# Reading a nanobody interface, round by round

How does a binder grip a surface where nonpolar side chains lie among prolines, glycines and acidic residues? It must bury greasy patches without crowding them, while finding partners for the polar groups it covers. Here that surface belongs to a lipoyl-binding domain-containing protein from Streptomyces, and the binder is a nanobody. Every structure and binding outcome below is a computer prediction, not a laboratory measurement.

Target sequence: MMPSLGESATGGDVDWQKQVGDTVSKGETIAVVESAKVAMDLDSPVDGVLMEMCVADGGFADPGEILAVIGPPGTAPGTSE

Starting nanobody: QVQLVESGGGLVQPGGSLRLSCAASGFNIDDYAMAWFRQAPGKEREGVSWLIIAIGKPTYVDSVKDRFTISRHNANNTVYLQMNMLKPEDTAIYYCAALTLVLFLPPPALGNYWGQGTQVTVSS

Numbering runs sequentially along each chain, without antibody conventions. In the starting model, the binder's CDR3 loop lies along target residues G64 to P72, CDR2 meets target E52, and the framework touches the target's C-terminal tail.

Each round makes substitutions in the current lead, the best binder so far. They are carried forward only if the variant takes the lead.

## Round 1: T100N

Does T100N, in CDR3, make the binder stick better? No, predicted binding is far worse.

The threonine rests against target V46 and shares a backbone hydrogen bond with target I70. With asparagine, no reliable complex emerges, so there are no new contacts to read. A polar amide may be a poor neighbour for valine.

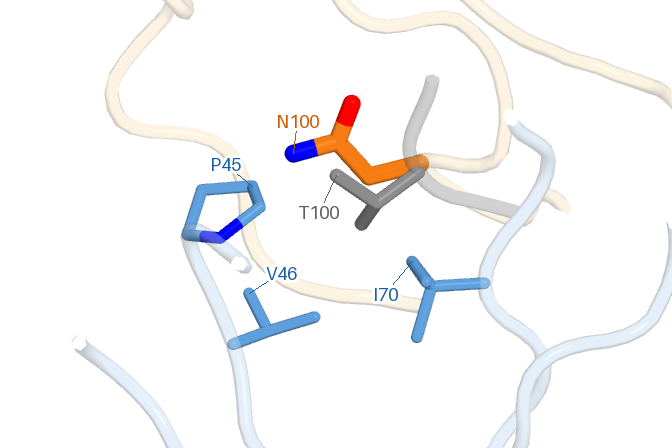
T100N laid onto the earlier design's pose near target P45, V46 and I70, with the old side chain gray, the new one orange and target residues blue. These views use one predicted model apiece and draw its polar contacts as dashes; the text goes by what most predictions agree on, which may be fewer bonds.

## Round 2: T100W

How does predicted affinity change with T100W? It falls steeply.

Tryptophan keeps the backbone bond to target I70 but leans on P45 instead of V46. Binder L105 gains target L5, while binder V102 loses target L42 and P45, and binder L103 loses target E65. The large ring probably displaces the neighbouring loop.

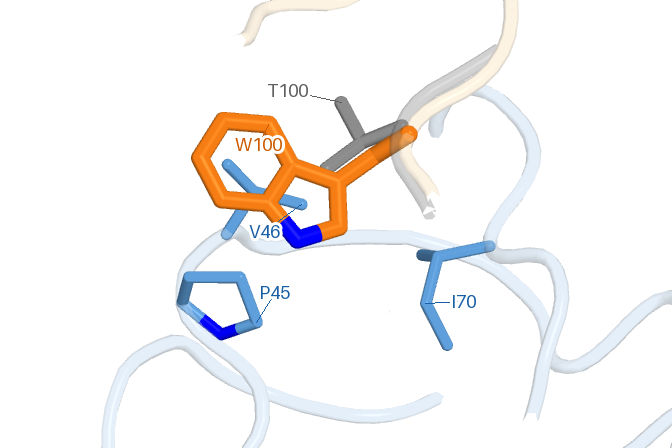
T100W beside target P45, V46 and I70.

## Round 3: T59D

Is predicted binding lower or higher after T59D, in CDR2? Neither; it is essentially the same.

A hydrogen bond to target E52 gives way to two negative charges close together, and binder L110 picks up target P45. The expected penalty does not appear, perhaps because E52 has other binder partners in W50 and K57.

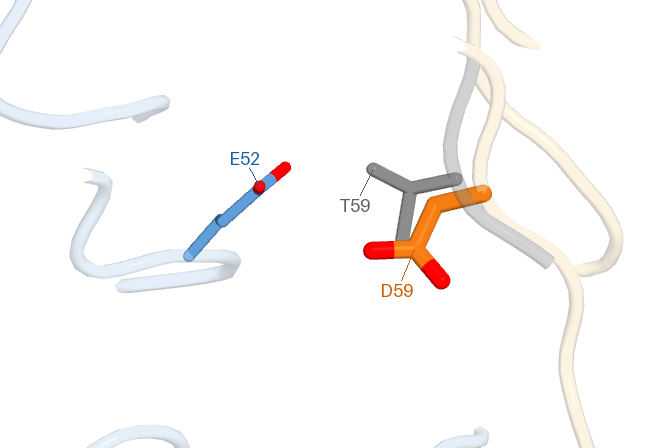
T59D beside target E52.

## Round 4: T100A and L110F

Do T100A and L110F, both in CDR3, tighten the grip? No, predicted binding stays roughly where it was.

Alanine preserves threonine's contact with target V46 and backbone bond to I70, suggesting that the hydroxyl is dispensable. At binder position 110, leucine only grazes target V46, and phenylalanine only grazes P45 and V46.

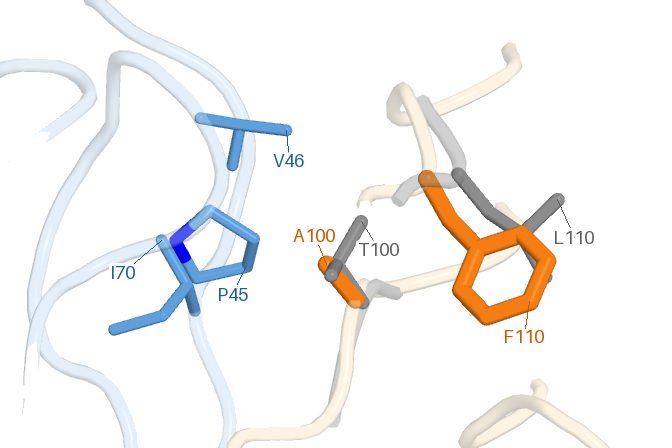
T100A and L110F with target P45, V46 and I70.

## Round 5: I52F and T100M

What happens to predicted affinity with I52F in CDR2 and T100M in CDR3? It drops sharply.

Phenylalanine adds target E52 and C54 to isoleucine's contacts with I66 and V69, while methionine adds target P45. Elsewhere, binder D62 loses its backbone bond to target T79, and binder L103 loses target E65. Either larger side chain could be crowding the interface.

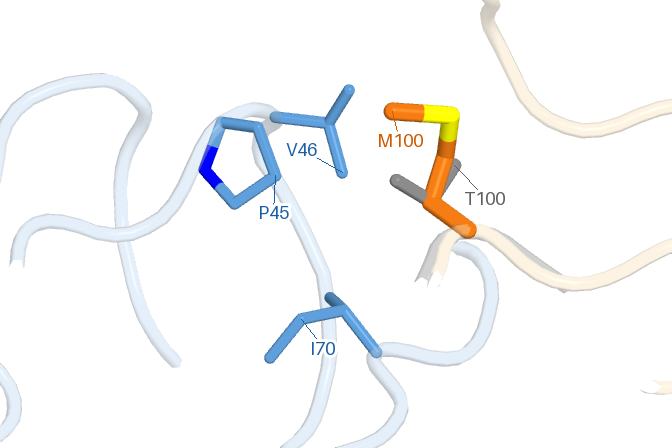
T100M beside target P45, V46 and I70.

## Round 6: L101N and L103F

Do L101N and L103F, in CDR3, leave predicted binding lower or higher? Much lower.

Both positions still touch target I66, although position 103 loses target E65 and binder L110 gains target P45. These small shifts hardly explain the drop. Placing an amide against isoleucine may be costly, but the phenylalanine could also be responsible.

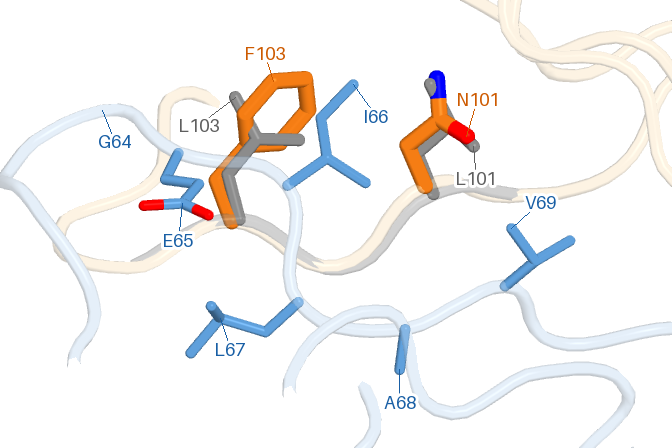
L101N and L103F along target G64 to V69.

## Round 7: A33L and V102E

Does the binder hold on better with A33L in CDR1 and V102E in CDR3? No, the prediction is far worse, with no dependable pose.

Binder A33 only brushes target V69, whereas V102 nestles among target I30, L42, P45, A68 and I70 and forms backbone bonds with L67 and A68. Burying a charge there is a likely problem, though leucine's extra bulk may contribute.

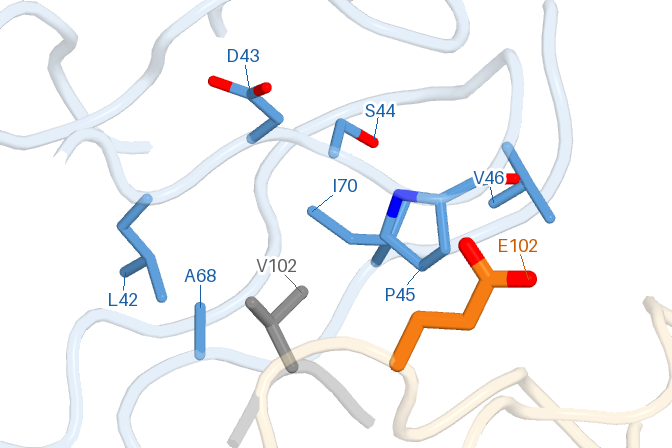
V102E laid onto the earlier design's pose near target L42 to V46, A68 and I70.

## Round 8: L101W and V102F

How does predicted affinity respond to L101W and V102F, in CDR3? It falls a long way.

Both aromatics keep their predecessors' contacts, and a few new ones appear elsewhere. However, binder L103 leaves target I66 for G64, and binder F104 loses its backbone bonds to target G64 and E65. The added bulk may pry the loop away farther along.

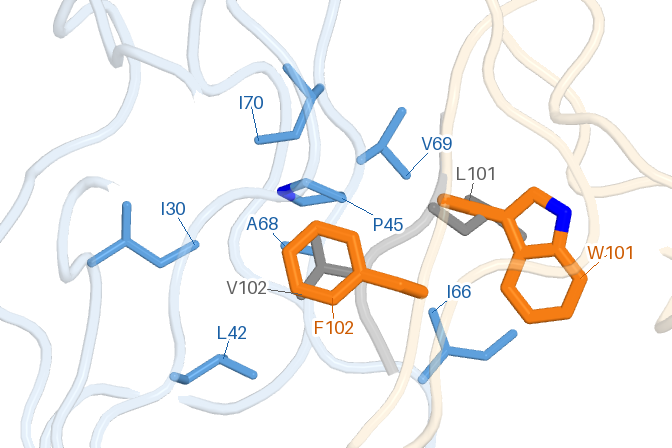
L101W and V102F among target I30, L42, P45, I66 and A68 to I70.

## Round 9: L103I and L110F

Is predicted binding weaker or stronger after L103I and L110F, in CDR3? It is about the same.

Isoleucine stays on target I66 and exchanges E65 for G64, a modest shift for a side chain of equal size. Phenylalanine, like leucine before it, merely skims target V46.

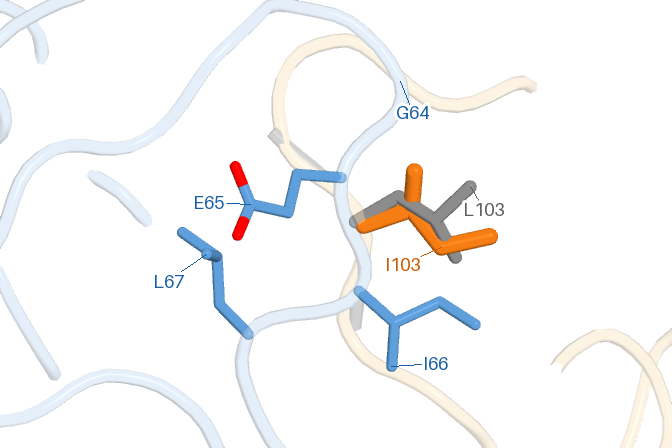
L103I beside target G64 to L67.

## Round 10: L105Y and L110I

Do L105Y and L110I, in CDR3, help the binder stick? Yes, predicted binding improves, and this variant becomes the current lead.

Tyrosine lies against target P3, where leucine touched P63. Isoleucine turns a glancing contact with target V46 into packing against P45 and V46. Binder L103 loses target E65, and binder F104 loses its backbone bond to target G64. Aromatic rings suit proline, and isoleucine suits a nonpolar patch, so either substitution could supply the gain.

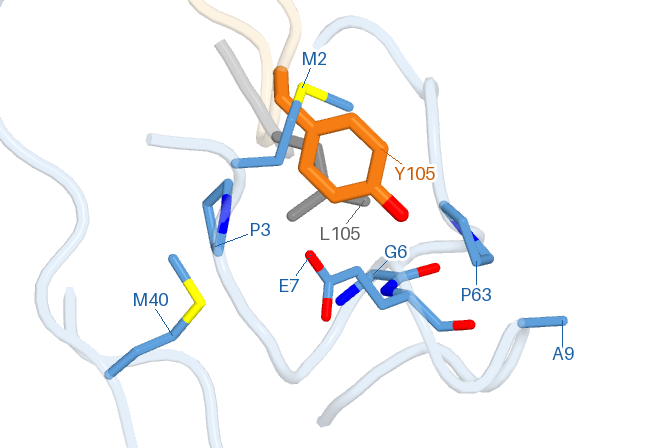
L105Y among target M2, P3, G6, E7, A9, M40 and P63.

## Round 11: L101D and Y105R

What do L101D and Y105R, in CDR3, do to predicted affinity? They lower it greatly.

Aspartate puts a charge against target I66, and arginine gives up tyrosine's contact with target P3, only brushing G6 and A9. Binder V102 and I110 lose target I30 and V46 respectively, though binder A33 gains target V69. Both charges plausibly disrupt nonpolar packing.

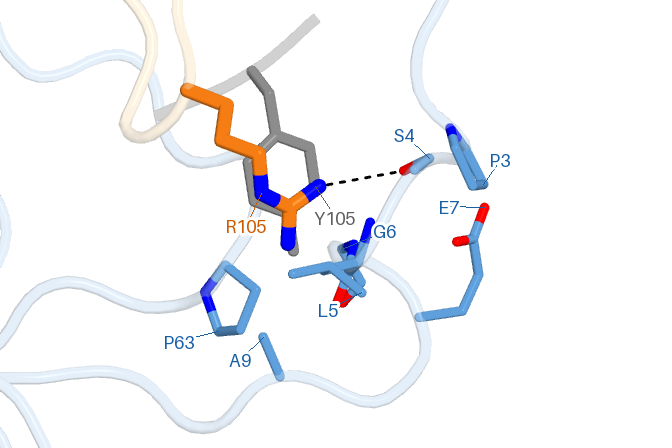
Y105R near target P3 to E7, A9 and P63.

## Round 12: L99V and L101P

Is predicted binding lower or higher with L99V and L101P, in CDR3? Far lower.

The shorter valine keeps target G71 and P72 but no longer reaches V69. Proline trades leucine's packing on target I66 for faint contacts with I66, A68 and V69, and binder V102 loses target I30. Reduced coverage and proline's constrained backbone may both matter.

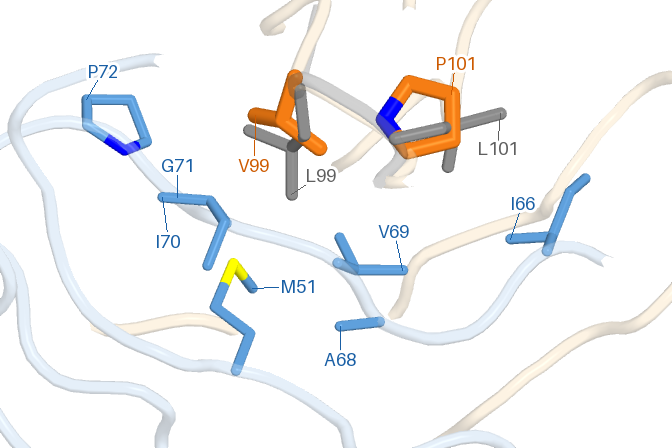
L99V and L101P with target M51, I66 and A68 to P72.

## Round 13: A33G and T100S

Do A33G in CDR1 and T100S in CDR3 strengthen the hold? No, predicted binding is worse.

Glycine loses alanine's light touch on target V69, which binder L101 now contacts. Serine retains the backbone bond to target I70 but lets go of V46. Since alanine at position 100 kept V46, a small nonpolar contact may matter there, although A33G could also account for the decline.

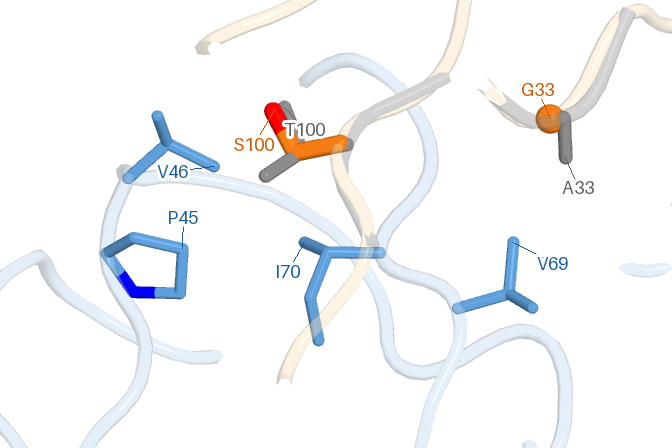
A33G and T100S with target P45, V46, V69 and I70.

## Round 14: I52V and I55V

How does predicted affinity move with I52V and I55V, in CDR2? It holds steady.

Binder position 52 loosens against target I66 and V69, position 55 loses its faint contact with I66, and binder T59 settles against target E52. These isoleucines appear to contribute little that valines cannot.

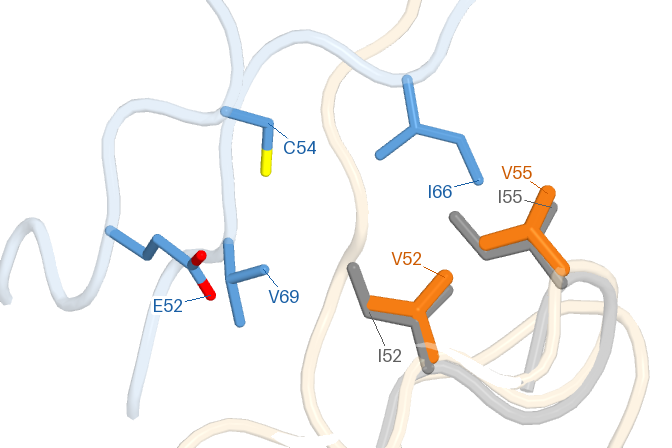
I52V and I55V near target E52, C54, I66 and V69.

## Round 15: I55P and L99E

Is predicted binding weaker or stronger after I55P in CDR2 and L99E in CDR3? Much weaker, and no trustworthy pose is found.

In the current lead, binder I55 scarcely meets target I66, while L99 covers target V69, G71 and P72. Glutamate would find no charge partner in that patch, though proline might also distort CDR2.

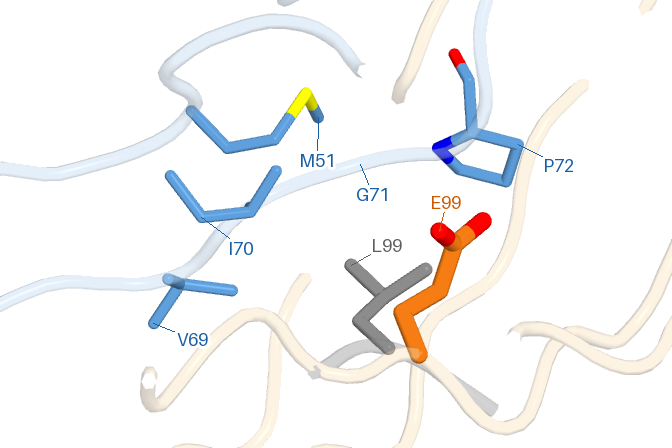
L99E laid onto the earlier design's pose near target M51 and V69 to P72.

## Round 16: T100W

Does T100W improve binding now that the binder carries Y105 and I110? No, the prediction is again far worse.

Tryptophan keeps threonine's contacts and adds packing on target I70. Yet binder V102 loses target P45, and binder I110 loses both P45 and V46. As before, the ring seems to take up room at its neighbours' expense.

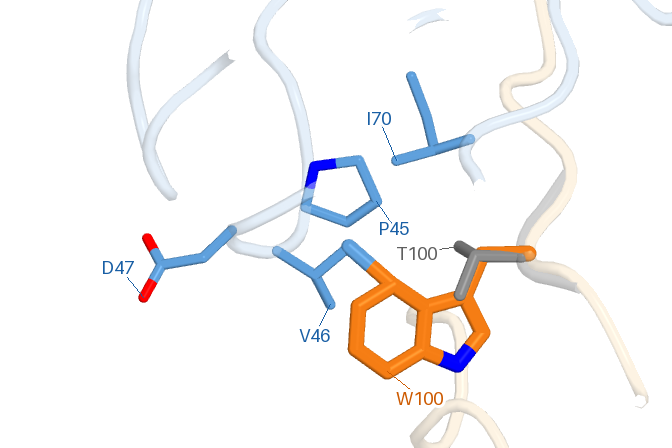
T100W beside target P45, V46, D47 and I70.

## Round 17: L101W and Y105V

What becomes of predicted affinity with L101W and Y105V, in CDR3? It falls heavily.

Tryptophan stays on target I66, but valine loses tyrosine's hold on target P3 and finds no lasting partner. Binder T100 and V102 lose target V46 and I30 respectively, despite gains at binder A33 and I55. Too much bulk at 101, too little at 105, or both could explain this.

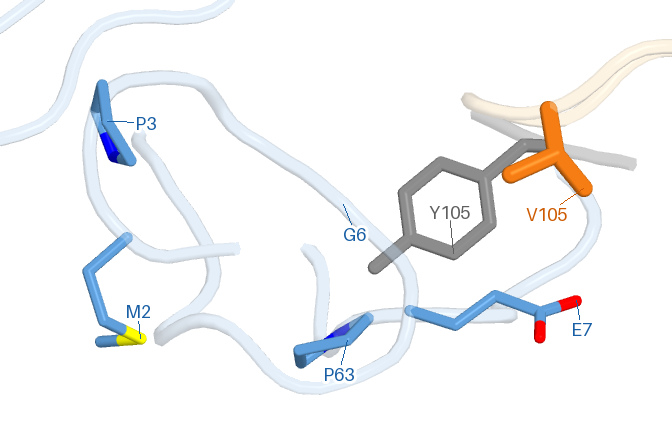
Y105V near target M2, P3, G6, E7 and P63.

## Round 18: F104S

Is predicted binding lower or higher after F104S, in CDR3? Neither; it is essentially unchanged.

Phenylalanine packs against target L5, V33, M40 and L67. Serine keeps only L67 of these, but hydrogen bonds to the backbone of target D62, G64 and E65, while binder Y105 gains target G64. Polar bonding apparently makes up for the lost nonpolar contact.

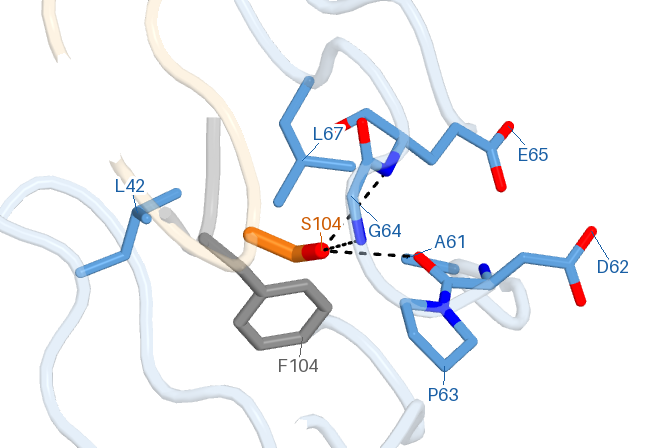
F104S among target L42, A61 to E65 and L67.

## Round 19: P106R

Does P106R, in CDR3, make the binder stick better? Yes, predicted binding improves, and the variant takes the lead.

Proline only grazes target M2, whereas arginine lies against target G64. Binder F104 regains its backbone bond to G64, and binder T100 and L101 add target I70 and V69 respectively, while binder L99 and V102 lose target G71 and I30. No salt bridge appears for the arginine, so the gain may come from freeing the loop to reseat itself.

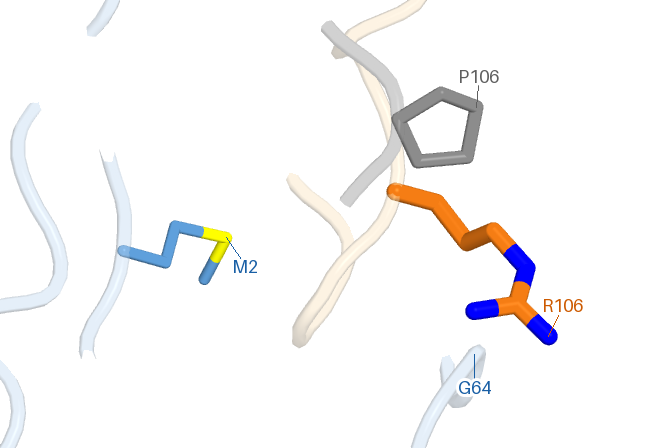
P106R with target M2 and G64.

## What this target wants

The best design overall carries L105Y, P106R and L110I. Its predicted binding is far better than the starting nanobody's, and its interface is modelled with confidence.

Final nanobody: QVQLVESGGGLVQPGGSLRLSCAASGFNIDDYAMAWFRQAPGKEREGVSWLIIAIGKPTYVDSVKDRFTISRHNANNTVYLQMNMLKPEDTAIYYCAALTLVLFYRPPAIGNYWGQGTQVTVSS

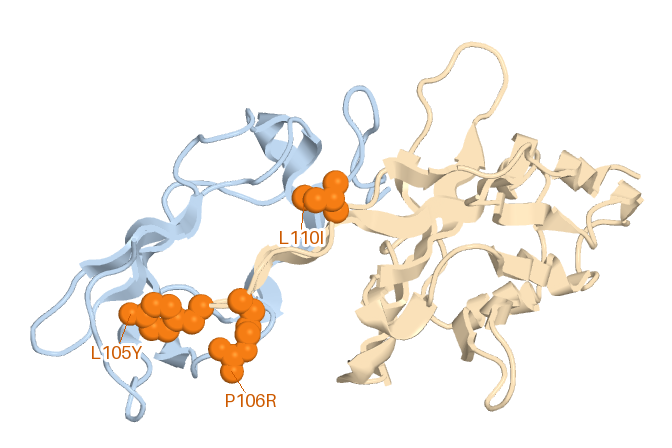
The whole final complex, with the target pale blue, the binder pale orange and side chains that differ from the start as orange spheres.

The predictions favor a closely fitted CDR3, with binder T100, V102 and F104 forming backbone bonds to target I70, L67, A68, G64 and E65. Position 100 appears to need a small side chain that touches target V46, such as threonine or alanine. Leucine at binder 99 and 101 and valine at 102 suit the nonpolar surface around target I66 to P72, although their replacements were always tested in pairs.

Farther along the binder, the predictions favor tyrosine at 105, finally seated on target L5, A9, M40 and P63, together with isoleucine at 110 against target P45 and V46. Arginine is preferred to proline at 106. Position 104 accepts either aromatic packing or serine's hydrogen bonds, 103 accepts isoleucine, and CDR2 tolerates modest changes at 52, 55 and 59. Binder W50, K57 and the framework also contribute contacts but were never varied.

Above all, the predictions favor keeping charges, amides, proline and bulky rings out of binder positions 99 to 102, where extra contact for one side chain can cost its neighbours theirs.